# Side-chain changes in a nanobody designed against a thioesterase domain-containing protein

Target, a thioesterase domain-containing protein: MNAEYPHWQTVPLRWKDNDVYGHVNNVVHYSVMDTVINTWLIERGRLDIETGEVIGLCVESQCKYHASVSFPGELEVGLRVGHLGRSSVRYEVGMYSKETVIAEGHFVHVFVDRESRRPVPVEGLLRSALEELRTGLG

Starting nanobody binder, numbered sequentially rather than by an antibody scheme: QVQLVESGGGLVRPGGSLRLSCAASGSIFEELYLGWYRQAPGKQRELVARIAPSGWTKYADSVKGRFTISRDNAKNAVYLQMNSLKPEDTAVYYCNAIEIGDDVHFYWGQGTQVTVSS

All structures and changes in binding described here were computed, and none was measured.

## Trial 1. Y33G

Swapping in Y33G, in CDR1, left the nanobody a weaker predicted binder than its parent, the starting design. Binder Y33 had lain against target V59 and E60 and formed a hydrogen bond to E60, pairing a broad ring with a hydroxyl suited to a carboxylate. Glycine made no lasting contact. Binder S54 also lost its hydrogen bond to target E60, and binder V104 its contact with target S87, while binder W56 gained contact with target C58. The tyrosine therefore seemed to support the interface beyond its own site. The change was discarded.

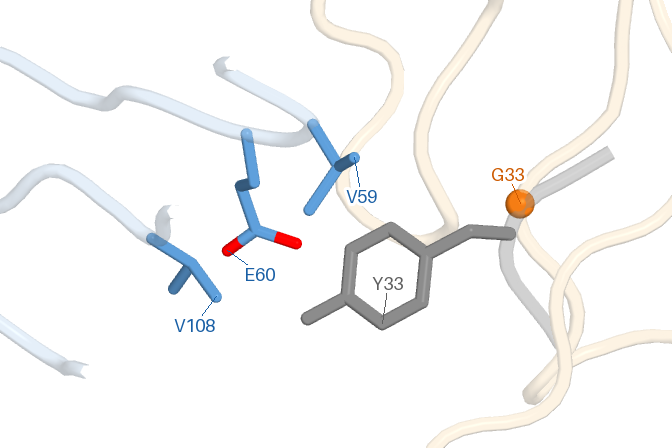
Y33G beside target V59, E60 and V108, with the old side chain in gray, the new one in orange and target residues in blue. Here and below, any dashes link polar atoms that lie close in one sampled model; a bond that most other predictions lack is treated as absent in the text.

## Trial 2. E31Y and L34M

Together, the CDR1 changes E31Y and L34M appeared detrimental to predicted binding. Neither original residue had made sustained contact with the target, and the variant could not be placed reliably, so contacts did not explain the loss. An indirect effect on the loop bearing binder Y33 was possible, but could not be assigned to either change. The parent was kept.

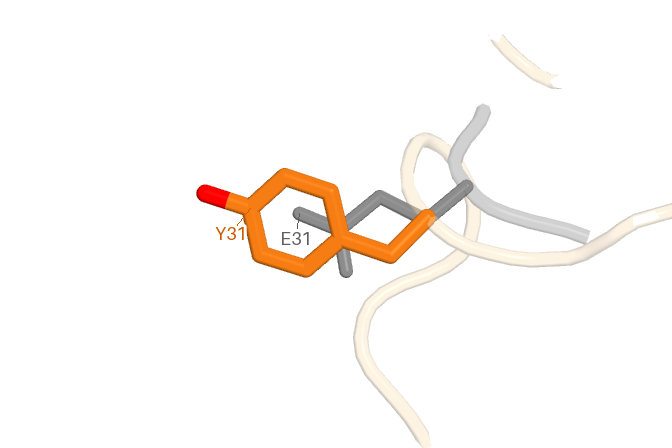
E31Y, with no target residue near enough to be drawn.

## Trial 3. A52Y

A52Y, in CDR2, seemed to hurt predicted binding severely. The methyl group of binder A52 had rested against target E60, whereas the tyrosine variant had no dependable bound arrangement. A site where so short a side chain already reached the target strand probably lacked room for an aromatic ring. Alanine was retained.

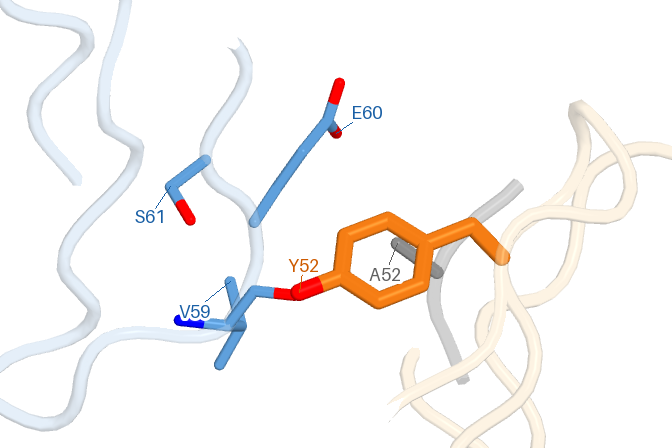
A52Y beside target V59, E60 and S61.

## Trial 4. Y33L

Predicted affinity was greatly compromised by Y33L. Leucine preserved hydrophobic character at this CDR1 position, but lacked the flat ring that had met target V59 and E60 and the hydroxyl that had bonded to E60. No credible complex was obtained, so contacts could not show why leucine fared worse than glycine. One possibility was that a poorly fitting branched side chain cost more than an empty space. The parent stood.

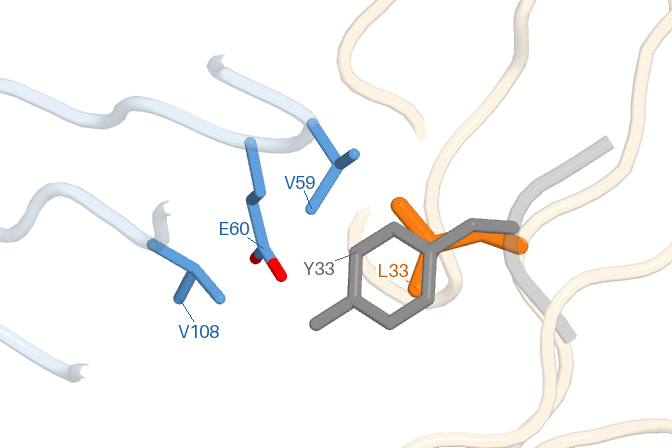
Y33L with target V59, E60 and V108.

## Trial 5. F106M

The sequence containing F106M, in CDR3, was predicted to bind the target more tightly. Binder F106 had contacted target L57, V110, V112 and P119. Methionine kept P119, gave up the others and reached target R117, shifting the contact toward the target's loop. Its flexible, unbranched chain may have fitted the proline ring and the aliphatic part of the arginine better than a rigid phenyl group fitted its own surroundings. This variant became the parent.

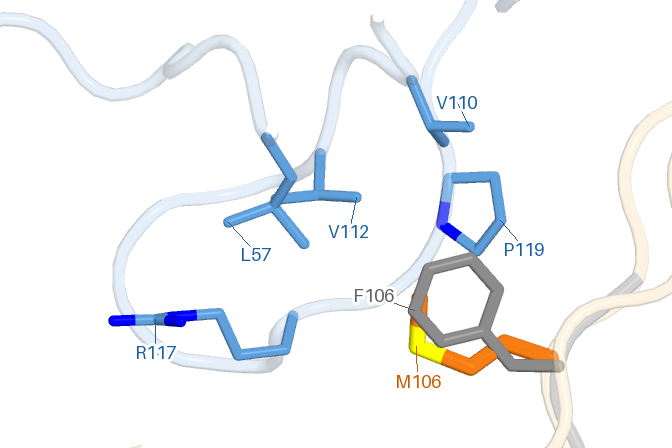
F106M among target L57, V110, V112, R117 and P119.

## Trial 6. Y33D, S54V and V104Y

Combining Y33D, S54V and V104Y, one in each CDR, sharply weakened computed affinity. In the parent, binder Y33 had engaged target V59 and E60, binder S54 had hydrogen-bonded to target E60 and Q62, and binder V104 had nestled against target S87, V110 and P119. The variant's position on the target was uncertain. An aspartate near the target glutamate, loss of the serine hydroxyl and crowding by the new tyrosine were all plausible causes, but could not be separated. None of the changes was kept.

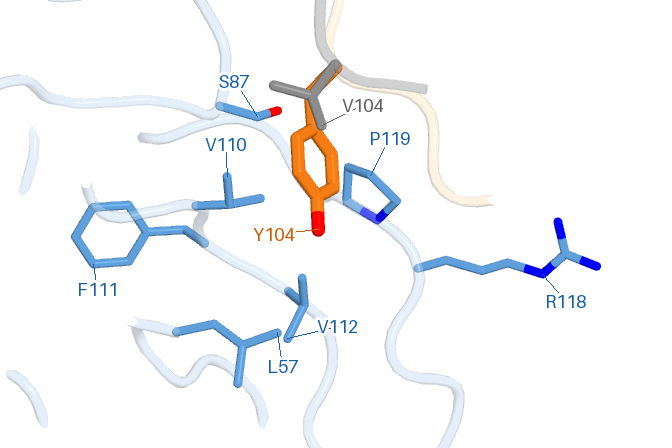
V104Y, laid onto the parent's pose, with target L57, S87, V110, F111, V112, R118 and P119.

## Trial 7. A52Y and S54R

Introducing A52Y and S54R into CDR2 made the nanobody a far weaker binder in the prediction. Both replaced small residues facing target E60: binder A52 had touched it, and binder S54 had hydrogen-bonded to it and to target Q62. No reliable binding mode emerged. Arginine might in principle pair with a glutamate, but it did not rescue A52Y, which had been very damaging alone, and its own effect remained unknown. The parent was unchanged.

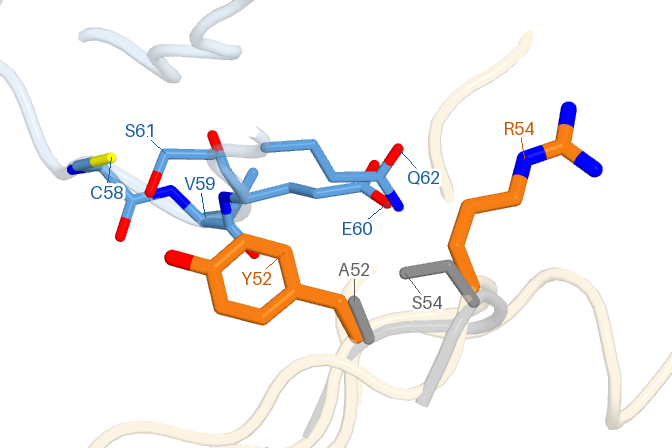
A52Y and S54R, laid onto the parent's pose, with target C58, V59, E60, S61 and Q62.

## Trial 8. H105F

H105F, in CDR3, appeared inconsequential for predicted binding. Neither histidine nor phenylalanine held a steady contact, although the flanking binder residues V104 and M106 did, suggesting that this side chain pointed away from the target. Binder R50 gained a hydrogen bond to the backbone of target C58 without evident benefit. The change was not adopted in this trial.

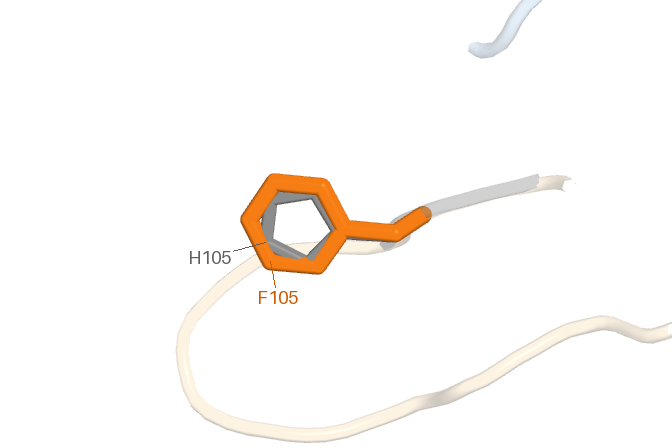
H105F, with no target residue close enough to be shown.

## Trial 9. I100A

I100A, also in CDR3, seemed to do great harm to modelled binding. Binder I100 had made a hydrophobic contact with target V110, and the alanine variant could not be positioned with confidence. A lone methyl group was probably too short to cover this nonpolar part of the target strand. Isoleucine stayed in the parent.

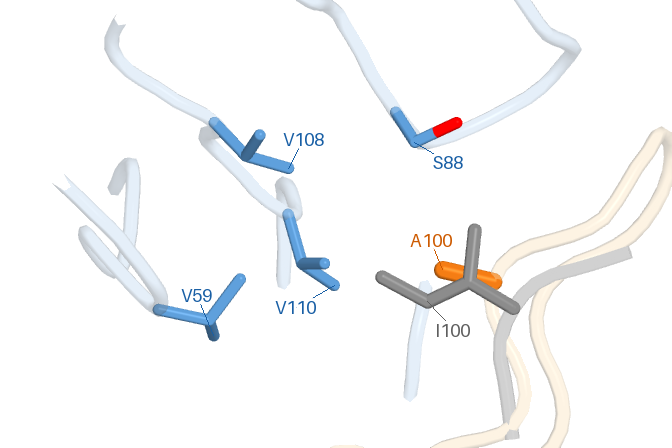
I100A near target V59, S88, V108 and V110.

## Trial 10. S54N and H105F

Predicted affinity improved with S54N and H105F. In CDR2, binder S54 had hydrogen-bonded to target E60 and Q62, whereas N54 lay against E60 without those bonds. Nearby, binder W56 gained contact with target C58 and lost its hydrogen bond to the backbone of target S61. Binder F105 again made no sustained contact.

Because H105F alone had been neutral in the same parent, S54N was the likely source of the gain. The slightly larger, still uncharged amide may have seated CDR2 better along the strand despite the lost hydrogen bonds. Both changes were carried forward.

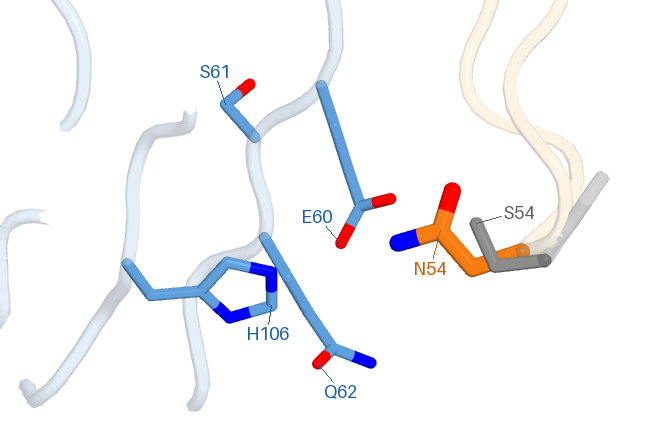
S54N beside target E60, S61, Q62 and H106.

## Trial 11. N54K

The sequence containing N54K was modelled as binding much more loosely. Binder N54 had rested on target E60, but lysine formed no persistent contact, and thus no salt bridge, despite its complementary charge. Its long, flexible chain was perhaps unable to settle against a partner so close by. Asparagine was retained.

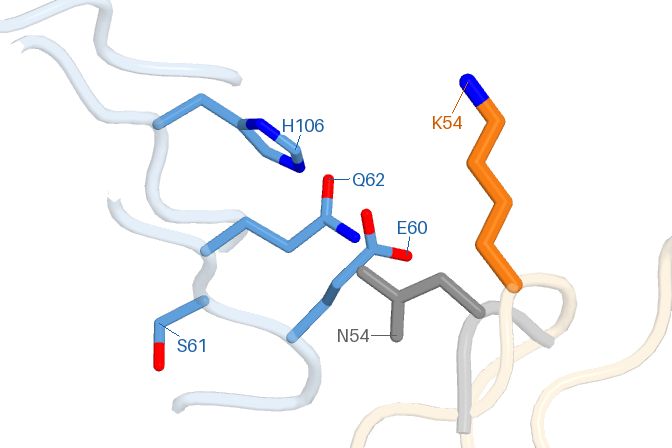
N54K with target E60, S61, Q62 and H106.

## Trial 12. N54D

N54D greatly weakened expected affinity for the target. The parent's contact between binder N54 and target E60 gave way to a complex too uncertain to interpret. Since aspartate is nearly the same size as asparagine, repulsion from the E60 carboxylate was the simplest inference. Taken with the lysine result, this suggested a preference for a compact, neutral polar residue. The change was discarded.

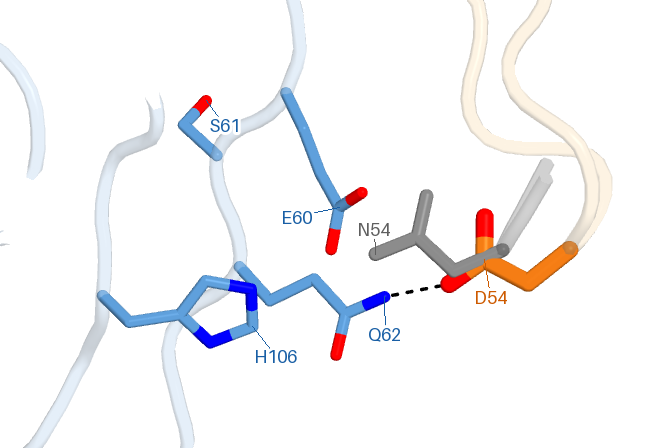
N54D near target E60, S61, Q62 and H106.

## Trial 13. N54S and M106F

Swapping in N54S and M106F, both returns to starting residues, left a weaker predicted binder. Binder S54 recovered its hydrogen bond to target E60, while binder W56 regained its bond to the backbone of target S61 and lost contact with target C58. Binder F106 touched target V110 and P119, where M106 in this parent had touched only P119.

The result agreed with trials 5 and 10, although the share of each reversal was unresolved. Restoring hydrogen bonds and hydrophobic contact did not by itself make a better design, and the parent was kept.

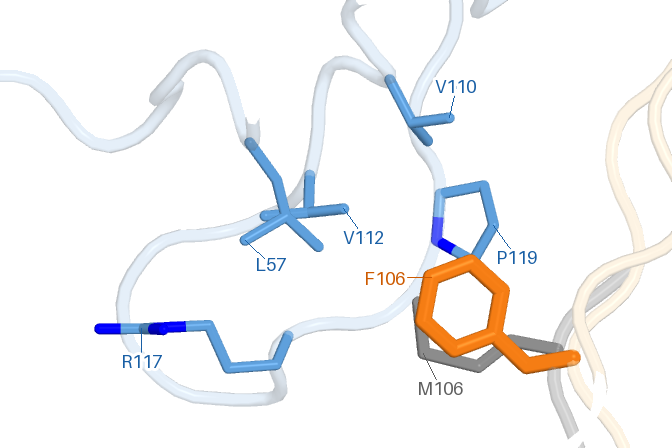
M106F among target L57, V110, V112, R117 and P119.

## Trial 14. K58Q, I98L and I100V

K58Q in CDR2, with I98L and I100V in CDR3, appeared beneficial to predicted binding. Binder Q58 grazed target C58, where the lysine had made no steady contact. Binder I98 had lightly brushed target V59 and V110, and L98 brushed only V59. Binder V100 preserved the contact with target V110.

New hydrogen bonds joined the backbone of binder G101 to target S88, and binder D102 to target H83. Modest reshaping of the hydrophobic residues may have let CDR3 settle more closely, but no single change could be credited. All three entered the new parent.

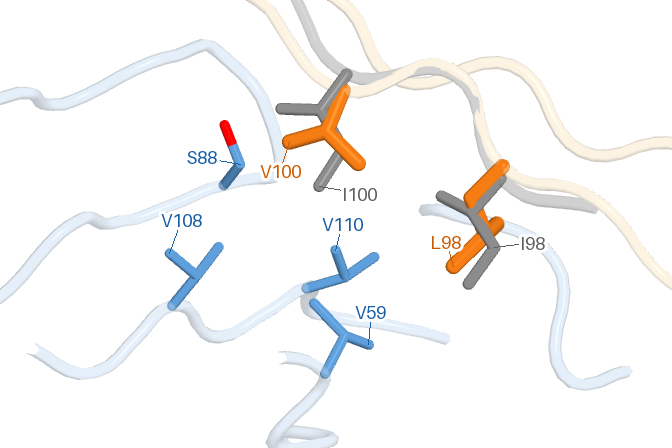
I100V and I98L with target V59, S88, V108 and V110.

## Trial 15. R50V and W56N

Computed affinity was badly compromised by the CDR2 pair R50V and W56N. Binder V50 still touched target V59, as the arginine had. Binder W56 had stretched across target C58, V59, E60 and S61 and hydrogen-bonded to S61, whereas N56 offered only a bond to the S61 backbone. Binder N54 traded its packing against target E60 for a hydrogen bond, binder Q58 bonded to the backbone of target C58, and binder V100 lost target V110.

The new polar contacts apparently could not replace the broad indole surface, although R50V may also have contributed. Neither change was kept.

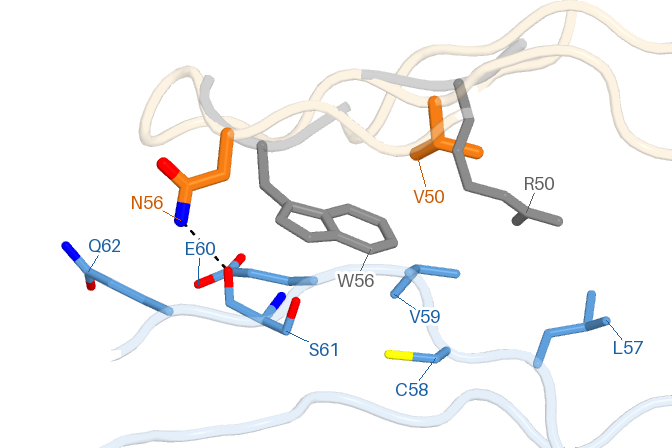
W56N and R50V along target L57, C58, V59, E60, S61 and Q62.

## Trial 16. Y33L

The sequence containing Y33L, now made from the current parent, was again predicted to bind far more loosely. Binder Y33 had still been lying against target V59 and E60 and bonding to E60, and the leucine variant again lacked a trustworthy placement. The gains in CDR2 and CDR3 had evidently not relieved the dependence on tyrosine, which was retained.

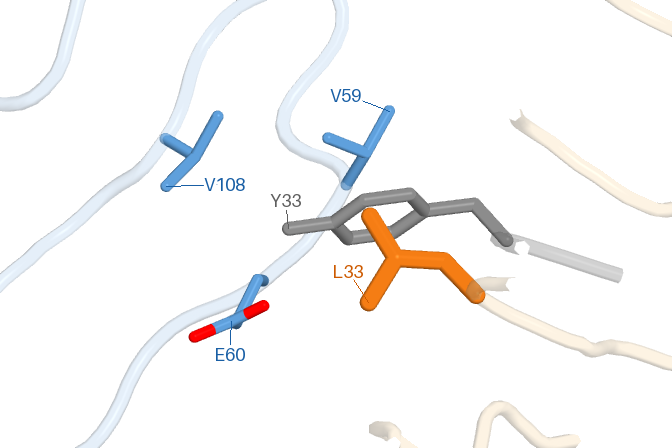
Y33L beside target V59, E60 and V108.

## Trial 17. Y33Q, P53T and D102A

Y33Q, P53T and D102A, spread across the three CDRs, strongly weakened predicted affinity. The changes removed the binder Y33 ring from target V59 and E60, the rigid binder P53 that had just reached target E60, and the binder D102 carboxylate that had bonded to target H83. The backbone hydrogen bond between binder D102 and target R86 did not in principle require aspartate, but the variant's placement was too doubtful to show whether it survived. Earlier trials made the loss of tyrosine a likely contributor, without clearing the other changes. The parent stood.

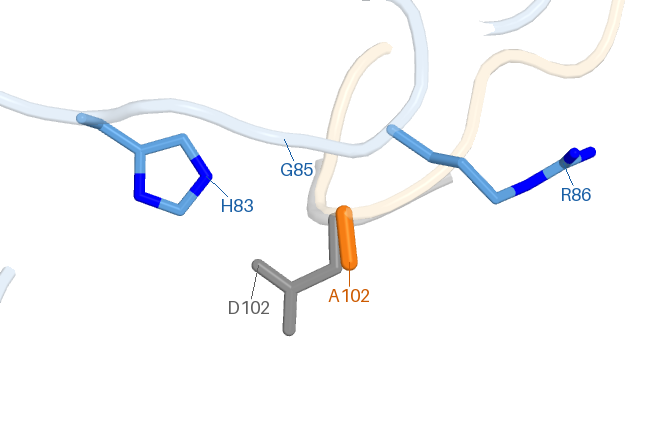
D102A, laid onto the parent's pose, with target H83, G85 and R86.

## Trial 18. A52F

Introducing A52F left the nanobody a much weaker predicted binder. Binder A52 had remained against target E60, and no convincing complex was found with phenylalanine in its place. The similar result with tyrosine suggested that the bulk of the ring, rather than a hydroxyl, was the obstacle at this CDR2 site. Alanine was kept.

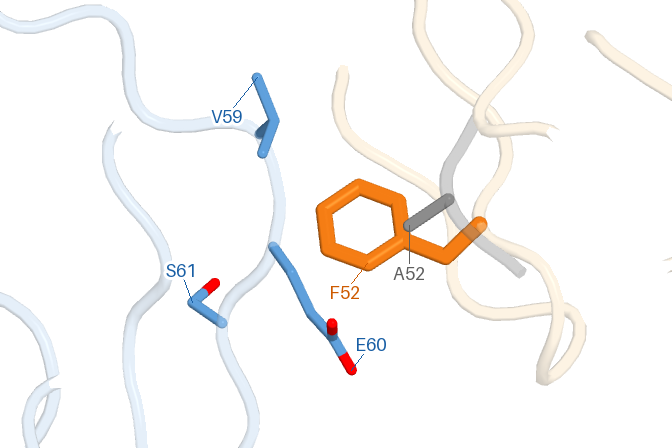
A52F beside target V59, E60 and S61.

## Final design and the target's preferences

The best design was that of trial 14: QVQLVESGGGLVRPGGSLRLSCAASGSIFEELYLGWYRQAPGKQRELVARIAPNGWTQYADSVKGRFTISRDNAKNAVYLQMNSLKPEDTAVYYCNALEVGDDVFMYWGQGTQVTVSS

It carried S54N, K58Q, I98L, I100V, H105F and F106M, had a confidently modelled interface and was predicted to bind far better than the starting nanobody.

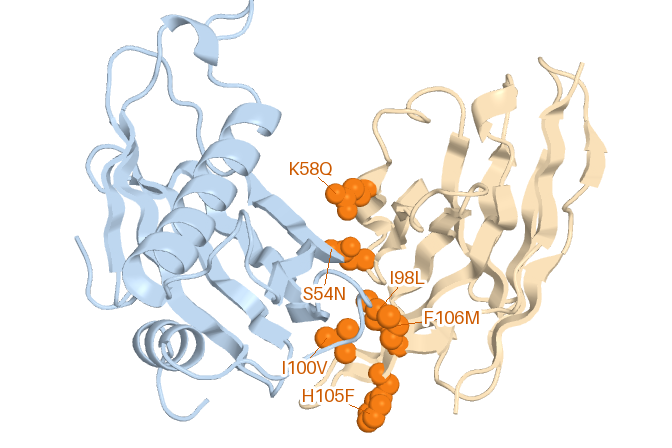
The final complex, with the target in pale blue, the binder in pale orange and side chains that differ from the start as orange spheres.

Along the target strand from C58 to S61, the predictions favored aromatic cover with compact residues between. Binder Y33 supplied a ring and a hydrogen bond to target E60, binder W56 spanned the strand, and binder R50 met target V59, although the last two were changed only together. Facing target E60, the preferred binder residues were a small alanine at position 52 and a neutral polar residue at 54, with asparagine ahead of serine.

In CDR3, the predictions favored a branched aliphatic residue at binder position 100 against target V110, and methionine over phenylalanine at 106 against target R117 and P119. Binder V104 covered target S87, V110 and P119, while binder position 105 accepted histidine or phenylalanine. Polar contacts, none tested in isolation, completed the interface: the binder G101 backbone bonded to target S88, binder D102 bonded to target H83 and the R86 backbone, and binder D103 formed a salt bridge with target R86.

The binder changes to avoid, according to the predictions, were replacing Y33, placing an aromatic ring at 52, putting lysine or aspartate at 54, shortening 100 to alanine, and exchanging R50 and W56 together for smaller residues.